The target is a probable Brix domain-containing ribosomal biogenesis protein from Methanobacteriaceae.

Target sequence: MLISTSRKPSQKTRTFCKNFSHAFGFDYTNRGKSSLRDLLIKATQLGHDSLVLVYQIKGNPSKLTFYDLEANEKLALLVSVNTTNERLHIKPEDLKIRSSVKELDILAEVLAIEITKQPQDSNYIRISYADYDDDKNFAIIYFVNKKGEQIDFQINVKKIVEN

Starting minibinder: MTLRQYVKVMRPIMAPVEPPLFNKLEDAVSELSRILRARKAKRRSEEGVSPEEEAEFERQIAERERAIAEYSRRGIAARLRALAQ

Predicted starting complex, target first:
Amino acid sequence: MLISTSRKPSQKTRTFCKNFSHAFGFDYTNRGKSSLRDLLIKATQLGHDSLVLVYQIKGNPSKLTFYDLEANEKLALLVSVNTTNERLHIKPEDLKIRSSVKELDILAEVLAIEITKQPQDSNYIRISYADYDDDKNFAIIYFVNKKGEQIDFQINVKKIVEN
Amino acid sequence: MTLRQYVKVMRPIMAPVEPPLFNKLEDAVSELSRILRARKAKRRSEEGVSPEEEAEFERQIAERERAIAEYSRRGIAARLRALAQ
Repeated sequence: MLISTSRKPSQKTRTFCKNFSHAFGFDYTNRGKSSLRDLLIKATQLGHDSLVLVYQIKGNPSKLTFYDLEANEKLALLVSVNTTNERLHIKPEDLKIRSSVKELDILAEVLAIEITKQPQDSNYIRISYADYDDDKNFAIIYFVNKKGEQIDFQINVKKIVEN
Repeated sequence: MTLRQYVKVMRPIMAPVEPPLFNKLEDAVSELSRILRARKAKRRSEEGVSPEEEAEFERQIAERERAIAEYSRRGIAARLRALAQ
């Protein structure tokens, strides 16, 4: 998957894209003057089959929009994020998803990452429901690295955007 | 302490010694959060929650809380056994 942004990304958006790229093993490219079509051409040239765009509000990553190479929007999520400047210690090629949130099974399909119900010790993505007193987020996407530690890079899902 | 923070606290205790049991704890916490959120949404709806619906929510919540307590107790015991070399 290729990662890019809306134009003029903030430092937090850049840090998020770095975390996202390193955790998943995805490629990042600067938006610059590129159109959606230009980015999809670049994704094809790099051997990717998809693109994600990171949009921001007031400098905070707020929406993830996933496209196939035919410019079809496959998924859009309203989010907030936690980022880190620390080394992640994730092995991207071995990542699997432990999900208890059926509404987000489509995300695993879009990311081309296997969902497993089998227990994992470490180096996996967890998707769980947010705490019930969290008025903003319905689900949380976080990582357990190869050391067995939950890292600060996290995606809080507010909503799956319909149509 | 929130349910999510509880999971963070229990991971270093349980995951190194009983990964499948910790996964059951994680899943029970996630499901409890879903049930509590569903009850909150239903209480705020125009129709509200009937006495029968309240009783069913309470049954499901108690079941999950009991499971979390059991998994936690077993996880702590396994951790203590592992430390007693």

All structures and outcomes here come from comparing computer predictions, not from measurement.

## Candidate 1

What do T2S and A15G do to the starting binder?

Predicted binding is about the same, so the start remains the current lead. Serine keeps threonine's hydroxyl and its hydrogen bond to the target's Asp131. Binder position 15 makes no lasting contact either way.

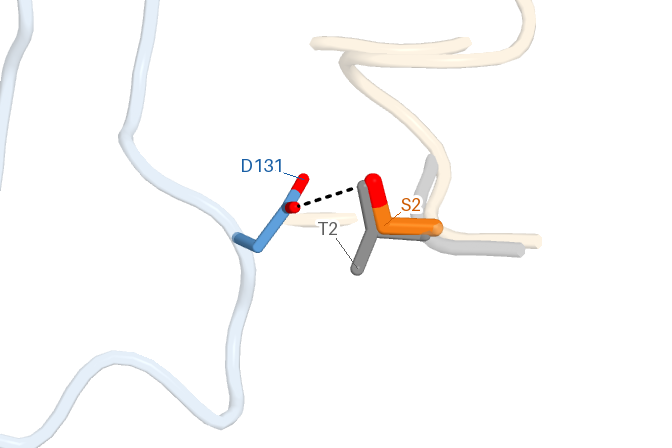
T2S beside Asp131, with the old side chain gray, the new one orange and the target blue. Throughout, dashed lines are the polar contacts of just the one model drawn; a bond that most other predictions lack is treated as absent in the text.

## Candidate 2

How do R11Y and R34S fare?

The modelled interface deteriorates sharply. The binder's Arg11 hydrogen-bonds to the target's Tyr124 and Tyr142 and rests against Val144, whereas tyrosine engages Gly148 instead. Binder position 34 still touches the target's Tyr129, making R11Y the likelier cause, though it is not tested alone.

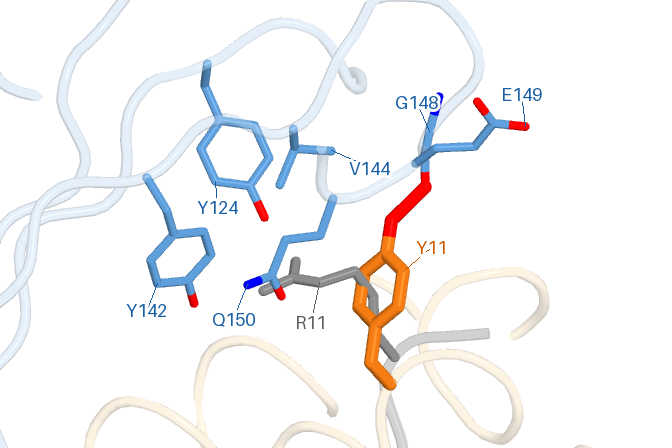
R11Y among target residues Tyr124, Tyr142, Val144 and Gly148.

## Candidate 3

What follows from P19R with R37N?

Predicted binding is much weaker. The binder's Arg37 hydrogen-bonds to the backbone of a target loop at Ala130, Asp131, Asp134 and Asn137. Asparagine, probably too short to do this, keeps only the contact with the target's Tyr132. A new salt bridge from binder Arg19 to target Asp121 does not compensate.

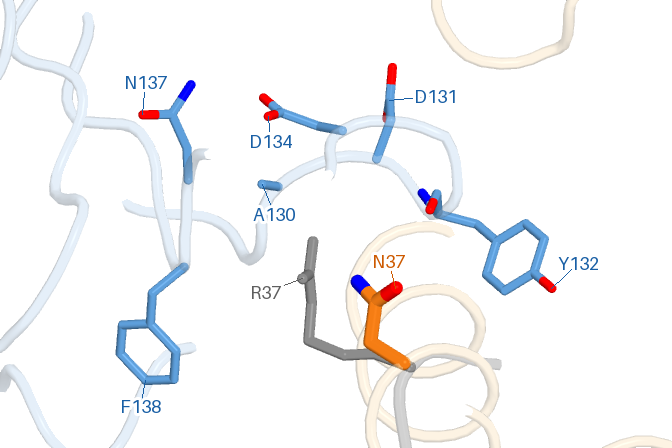
R37N beside target residues Ala130, Asp131, Tyr132, Asp134 and Asn137.

## Candidate 4

What about P19Y, E26Q, L36W and R37L together?

They are expected to hurt badly, and the binder cannot be placed reliably. Glutamine removes the charge that pairs binder Glu26 with the target's Arg98 and Arg126, while a leucine side chain cannot hydrogen-bond to the target loop. Either loss could contribute.

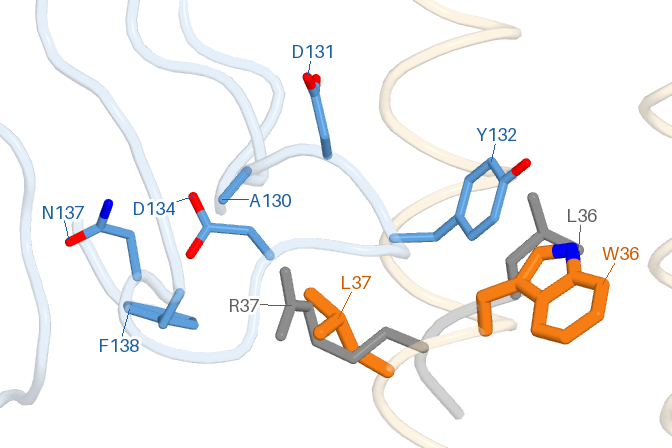
R37L and L36W near the target's Asp131, Tyr132 and Asn137.

## Candidate 5

Where do R11V, E26R, D27E and R34F take the design?

The set is computed to be highly unfavorable, leaving the binding arrangement uncertain. E26R would bring positive charge toward the target's Arg98 and Arg126, so repulsion is plausible, but the other mutations may share responsibility.

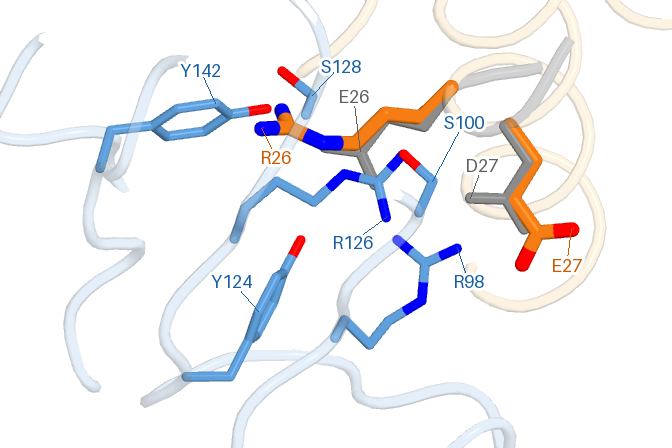
E26R and D27E overlaid on the earlier design's pose, near the target's Arg98 and Arg126.

## Candidate 6

Do T2A and K8L make a difference?

Yes, predicted binding is weaker. Binder Ala2 has no hydroxyl and bonds to the target's Asp131 through its own backbone, while binder Leu8 only grazes the target's Gln150, against which lysine packed. New backbone bonds from binder Met1 to target Asp131 and Asp133 apparently cannot offset this.

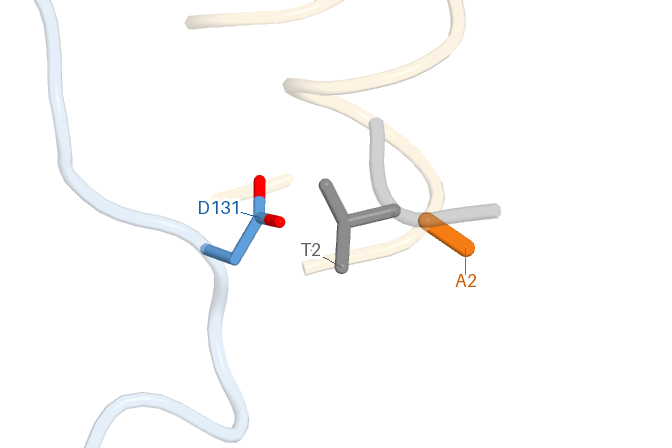
T2A next to the target's Asp131.

## Candidate 7

How does P19R do alongside E26W?

The modelled interface deteriorates greatly, with no dependable placement. The binder's Glu26 forms salt bridges with the target's Arg98 and Arg126 and a hydrogen bond with Tyr142. Bulky, neutral tryptophan probably suits this charged patch poorly.

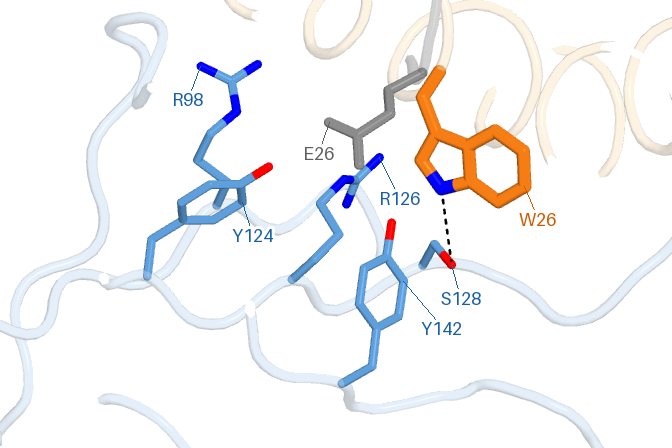
E26W with target residues Arg98, Arg126 and Tyr142.

## Candidate 8

What happens with K8N and E26F?

This pair is expected to hurt severely, and its contacts cannot be read with confidence. Phenylalanine cannot form glutamate's salt bridges, and shortening binder Lys8 may also cost its contact with the target's Gln150.

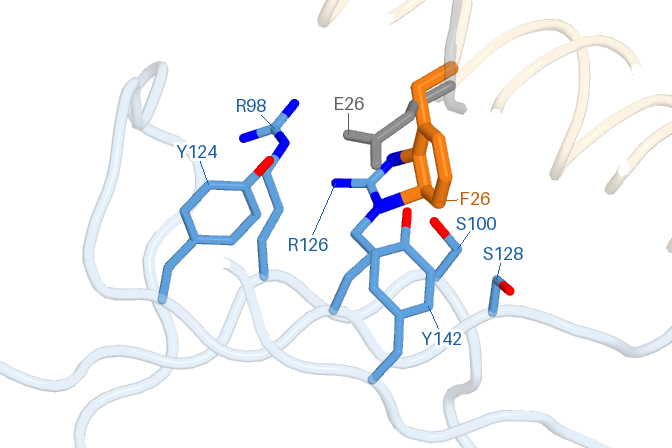
E26F near the target's Arg98, Ser100 and Arg126.

## Candidate 9

And if E26F comes with L3V?

Predicted binding is again far weaker, and the binder's position is unresolved. Its original Leu3 only brushes the target's Asp131, so the shared loss of the acid at binder position 26 is the simplest explanation.

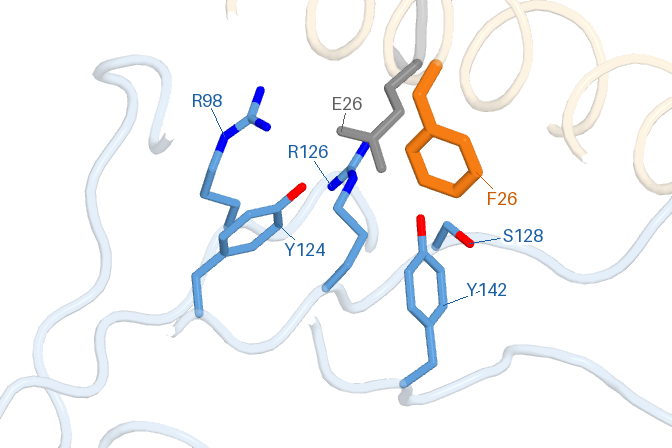
E26F beside the target's Arg98, Arg126 and Tyr142.

## Candidate 10

What is the effect of K8Q and L36I?

The modelled interface is about as good as before, and neither mutation is kept. Glutamine still lies against the target's Gln150 and isoleucine against its Tyr132, suggesting that these contacts tolerate side chains of similar size.

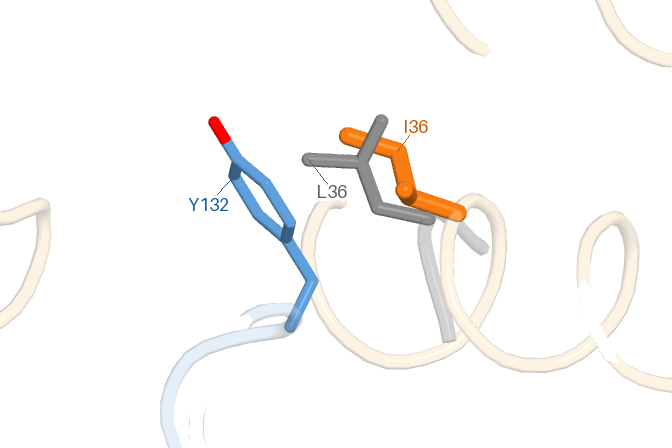
L36I against the target's Tyr132.

## Candidate 11

How does R11Y combine with D27W?

The combination is computed to be very unfavorable and yields no trustworthy arrangement. Tryptophan cannot reproduce the salt bridges from binder Asp27 to target Arg98 and Arg126. However, R11Y also features in the poor result of candidate 2, so the cost of D27W itself is unclear.

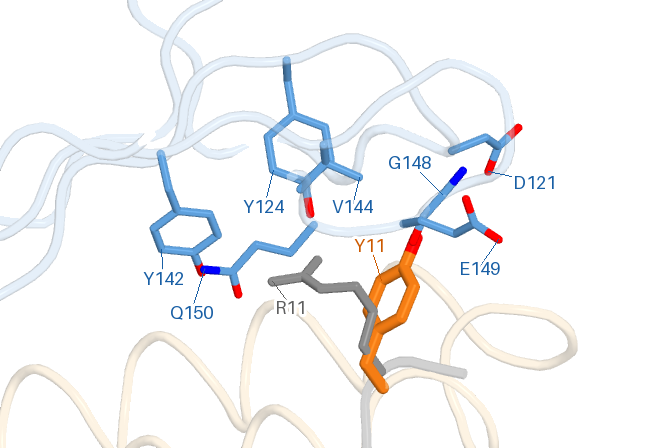
R11Y near the target's Tyr124, Tyr142 and Val144.

## Candidate 12

What do P20E and S30D bring?

Predicted binding is stronger, and this becomes the current lead. Binder Asp30 keeps serine's hydrogen bonds to the target's Ser100 and Tyr129 backbone, adding one to Ser128 and a salt bridge to Arg126. Binder Glu20 bonds to target Gln120, where proline had no stable partner. Either acid could account for the gain.

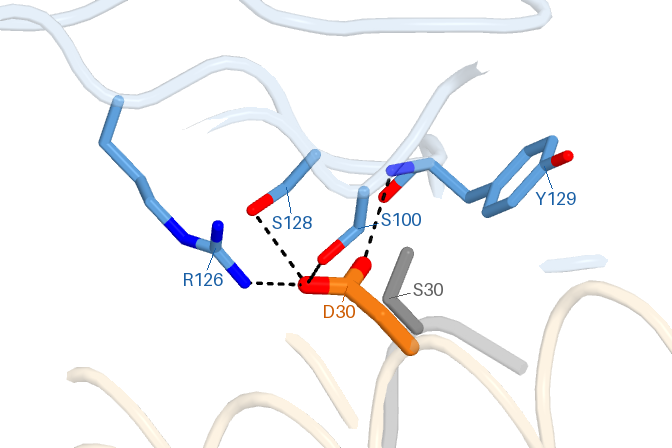
S30D among target residues Ser100, Arg126, Ser128 and Tyr129.

## Candidate 13

How does the current lead respond to A15V and S33N?

The modelled interface improves, and both mutations carry forward. Where binder Ser33 touched the target's Tyr129, asparagine meets Asp131 and hydrogen-bonds to the Tyr132 backbone, perhaps thanks to its longer reach. The larger binder Val15 also makes fuller contact with the target's Gly148.

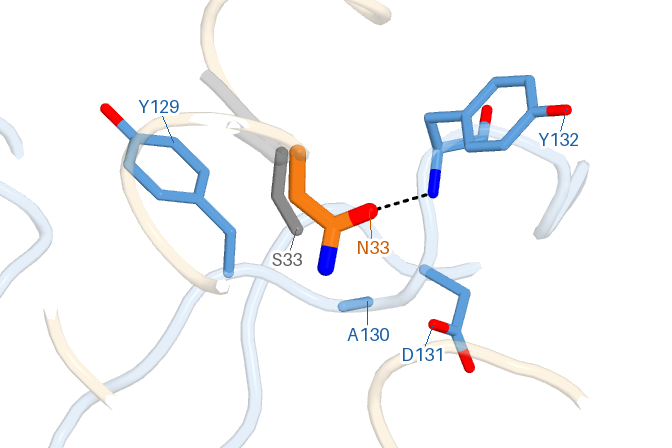
S33N beside the target's Tyr129, Asp131 and Tyr132.

## Candidate 14

What comes of R4Q, E26D, D30S and L36V?

Together they are expected to help, making this the current lead. Binder Gln4 trades arginine's hydrogen bond to the target's Tyr142 for one to the Tyr129 backbone. Binder Asp26 pairs with the target's Arg98 and Arg126, whereas glutamate had lost the Arg98 bridge in the previous step.

The restored binder Ser30 gives up its salt bridge but retains its hydrogen bonds, and Val36 still touches the target's Tyr132. No single mutation can be credited.

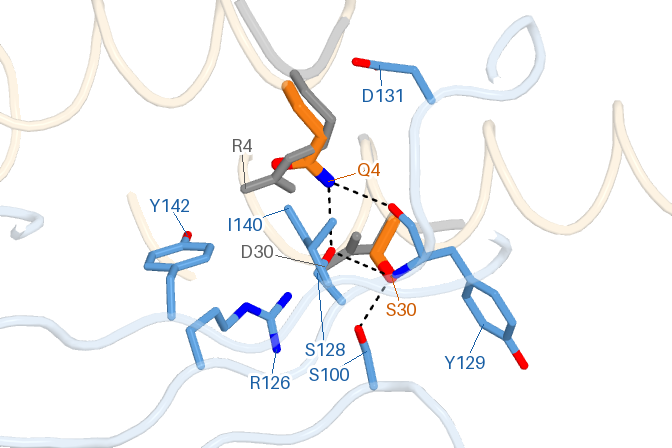
R4Q and D30S with the target's Ser100, Arg126, Ser128, Tyr129 and Tyr142.

## Candidate 15

How do K8T, E20Y, N33F and R34L play out?

Predicted binding is far weaker than for the current lead. Binder Phe33 lies along the target loop but loses asparagine's bond to the Tyr132 backbone. Binder Thr8 scarcely reaches target Gln150, and binder Thr2 lets go of target Asp131. These losses seem to outweigh the new tyrosine's contacts with the target's Gln118 and Gln120.

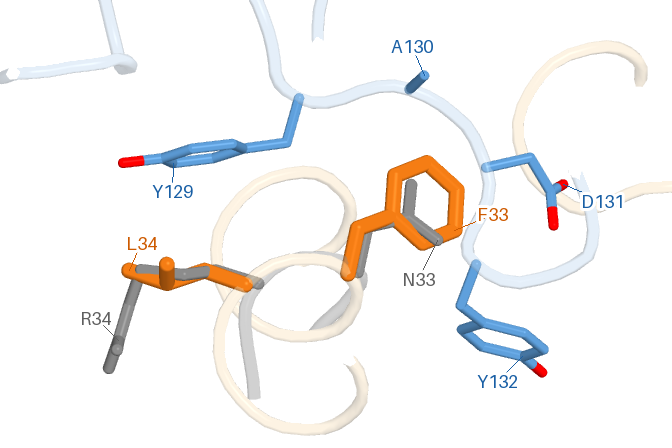
N33F and R34L along the target's Tyr129 to Tyr132.

## Candidate 16

What results from V7L, N23H, S30Q and R37K?

The set is computed to be unfavorable and is dropped. Of arginine's bonds to the target loop backbone, binder Lys37 keeps only that to Asp131, plausibly because an amine spans less than a guanidinium group. Binder Gln30 loses hydrogen bonds to target Ser100 and Ser128, and binder Leu7 finds no steady partner. Binder His23 adds bonds to target Arg98, Gln120 and Asp121, apparently without making up the difference.

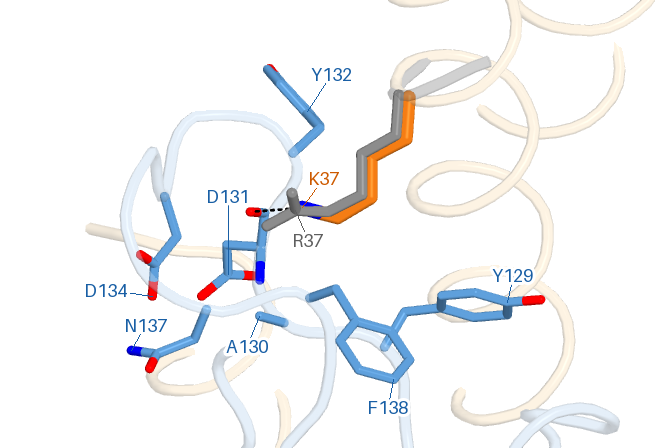
R37K near the target's Ala130, Asp131, Asp134 and Asn137.

## What do the predictions favor?

Candidate 14 is the best overall, with predicted binding far stronger than the start. It carries R4Q, A15V, P20E, E26D, S33N and L36V.

Final sequence: MTLQQYVKVMRPIMVPVEPELFNKLDDAVSELNRIVRARKAKRRSEEGVSPEEEAEFERQIAERERAIAEYSRRGIAARLRALAQ

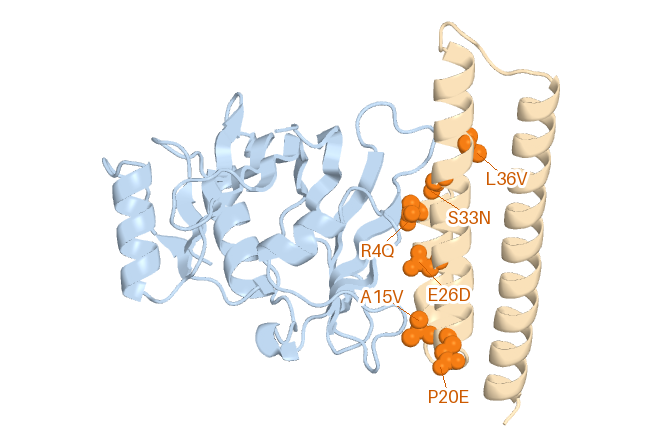
The final complex, with the target pale blue, the binder pale orange and side chains that differ from the start as orange spheres.

The predictions favor acids at binder positions 26 and 27, facing the target's Arg98 and Arg126, with a small polar serine or aspartate at binder position 30. They also favor hydrogen bonds to the target's backbone between Tyr129 and Asn137, supplied by the binder's Arg37, Asn33 and Gln4. Binder Arg11 suits the target's Tyr124 and Tyr142.

Elsewhere on the binder, position 2 accepts threonine or serine, position 8 lysine or glutamine, and position 36 leucine, isoleucine or valine.

Because mutations always come in groups, individual effects are inferred. With that caution, the predictions argue against neutral or positive residues at binder position 26, against replacing its Arg11 or Arg37, and against trading hydrogen bonds for aromatic bulk.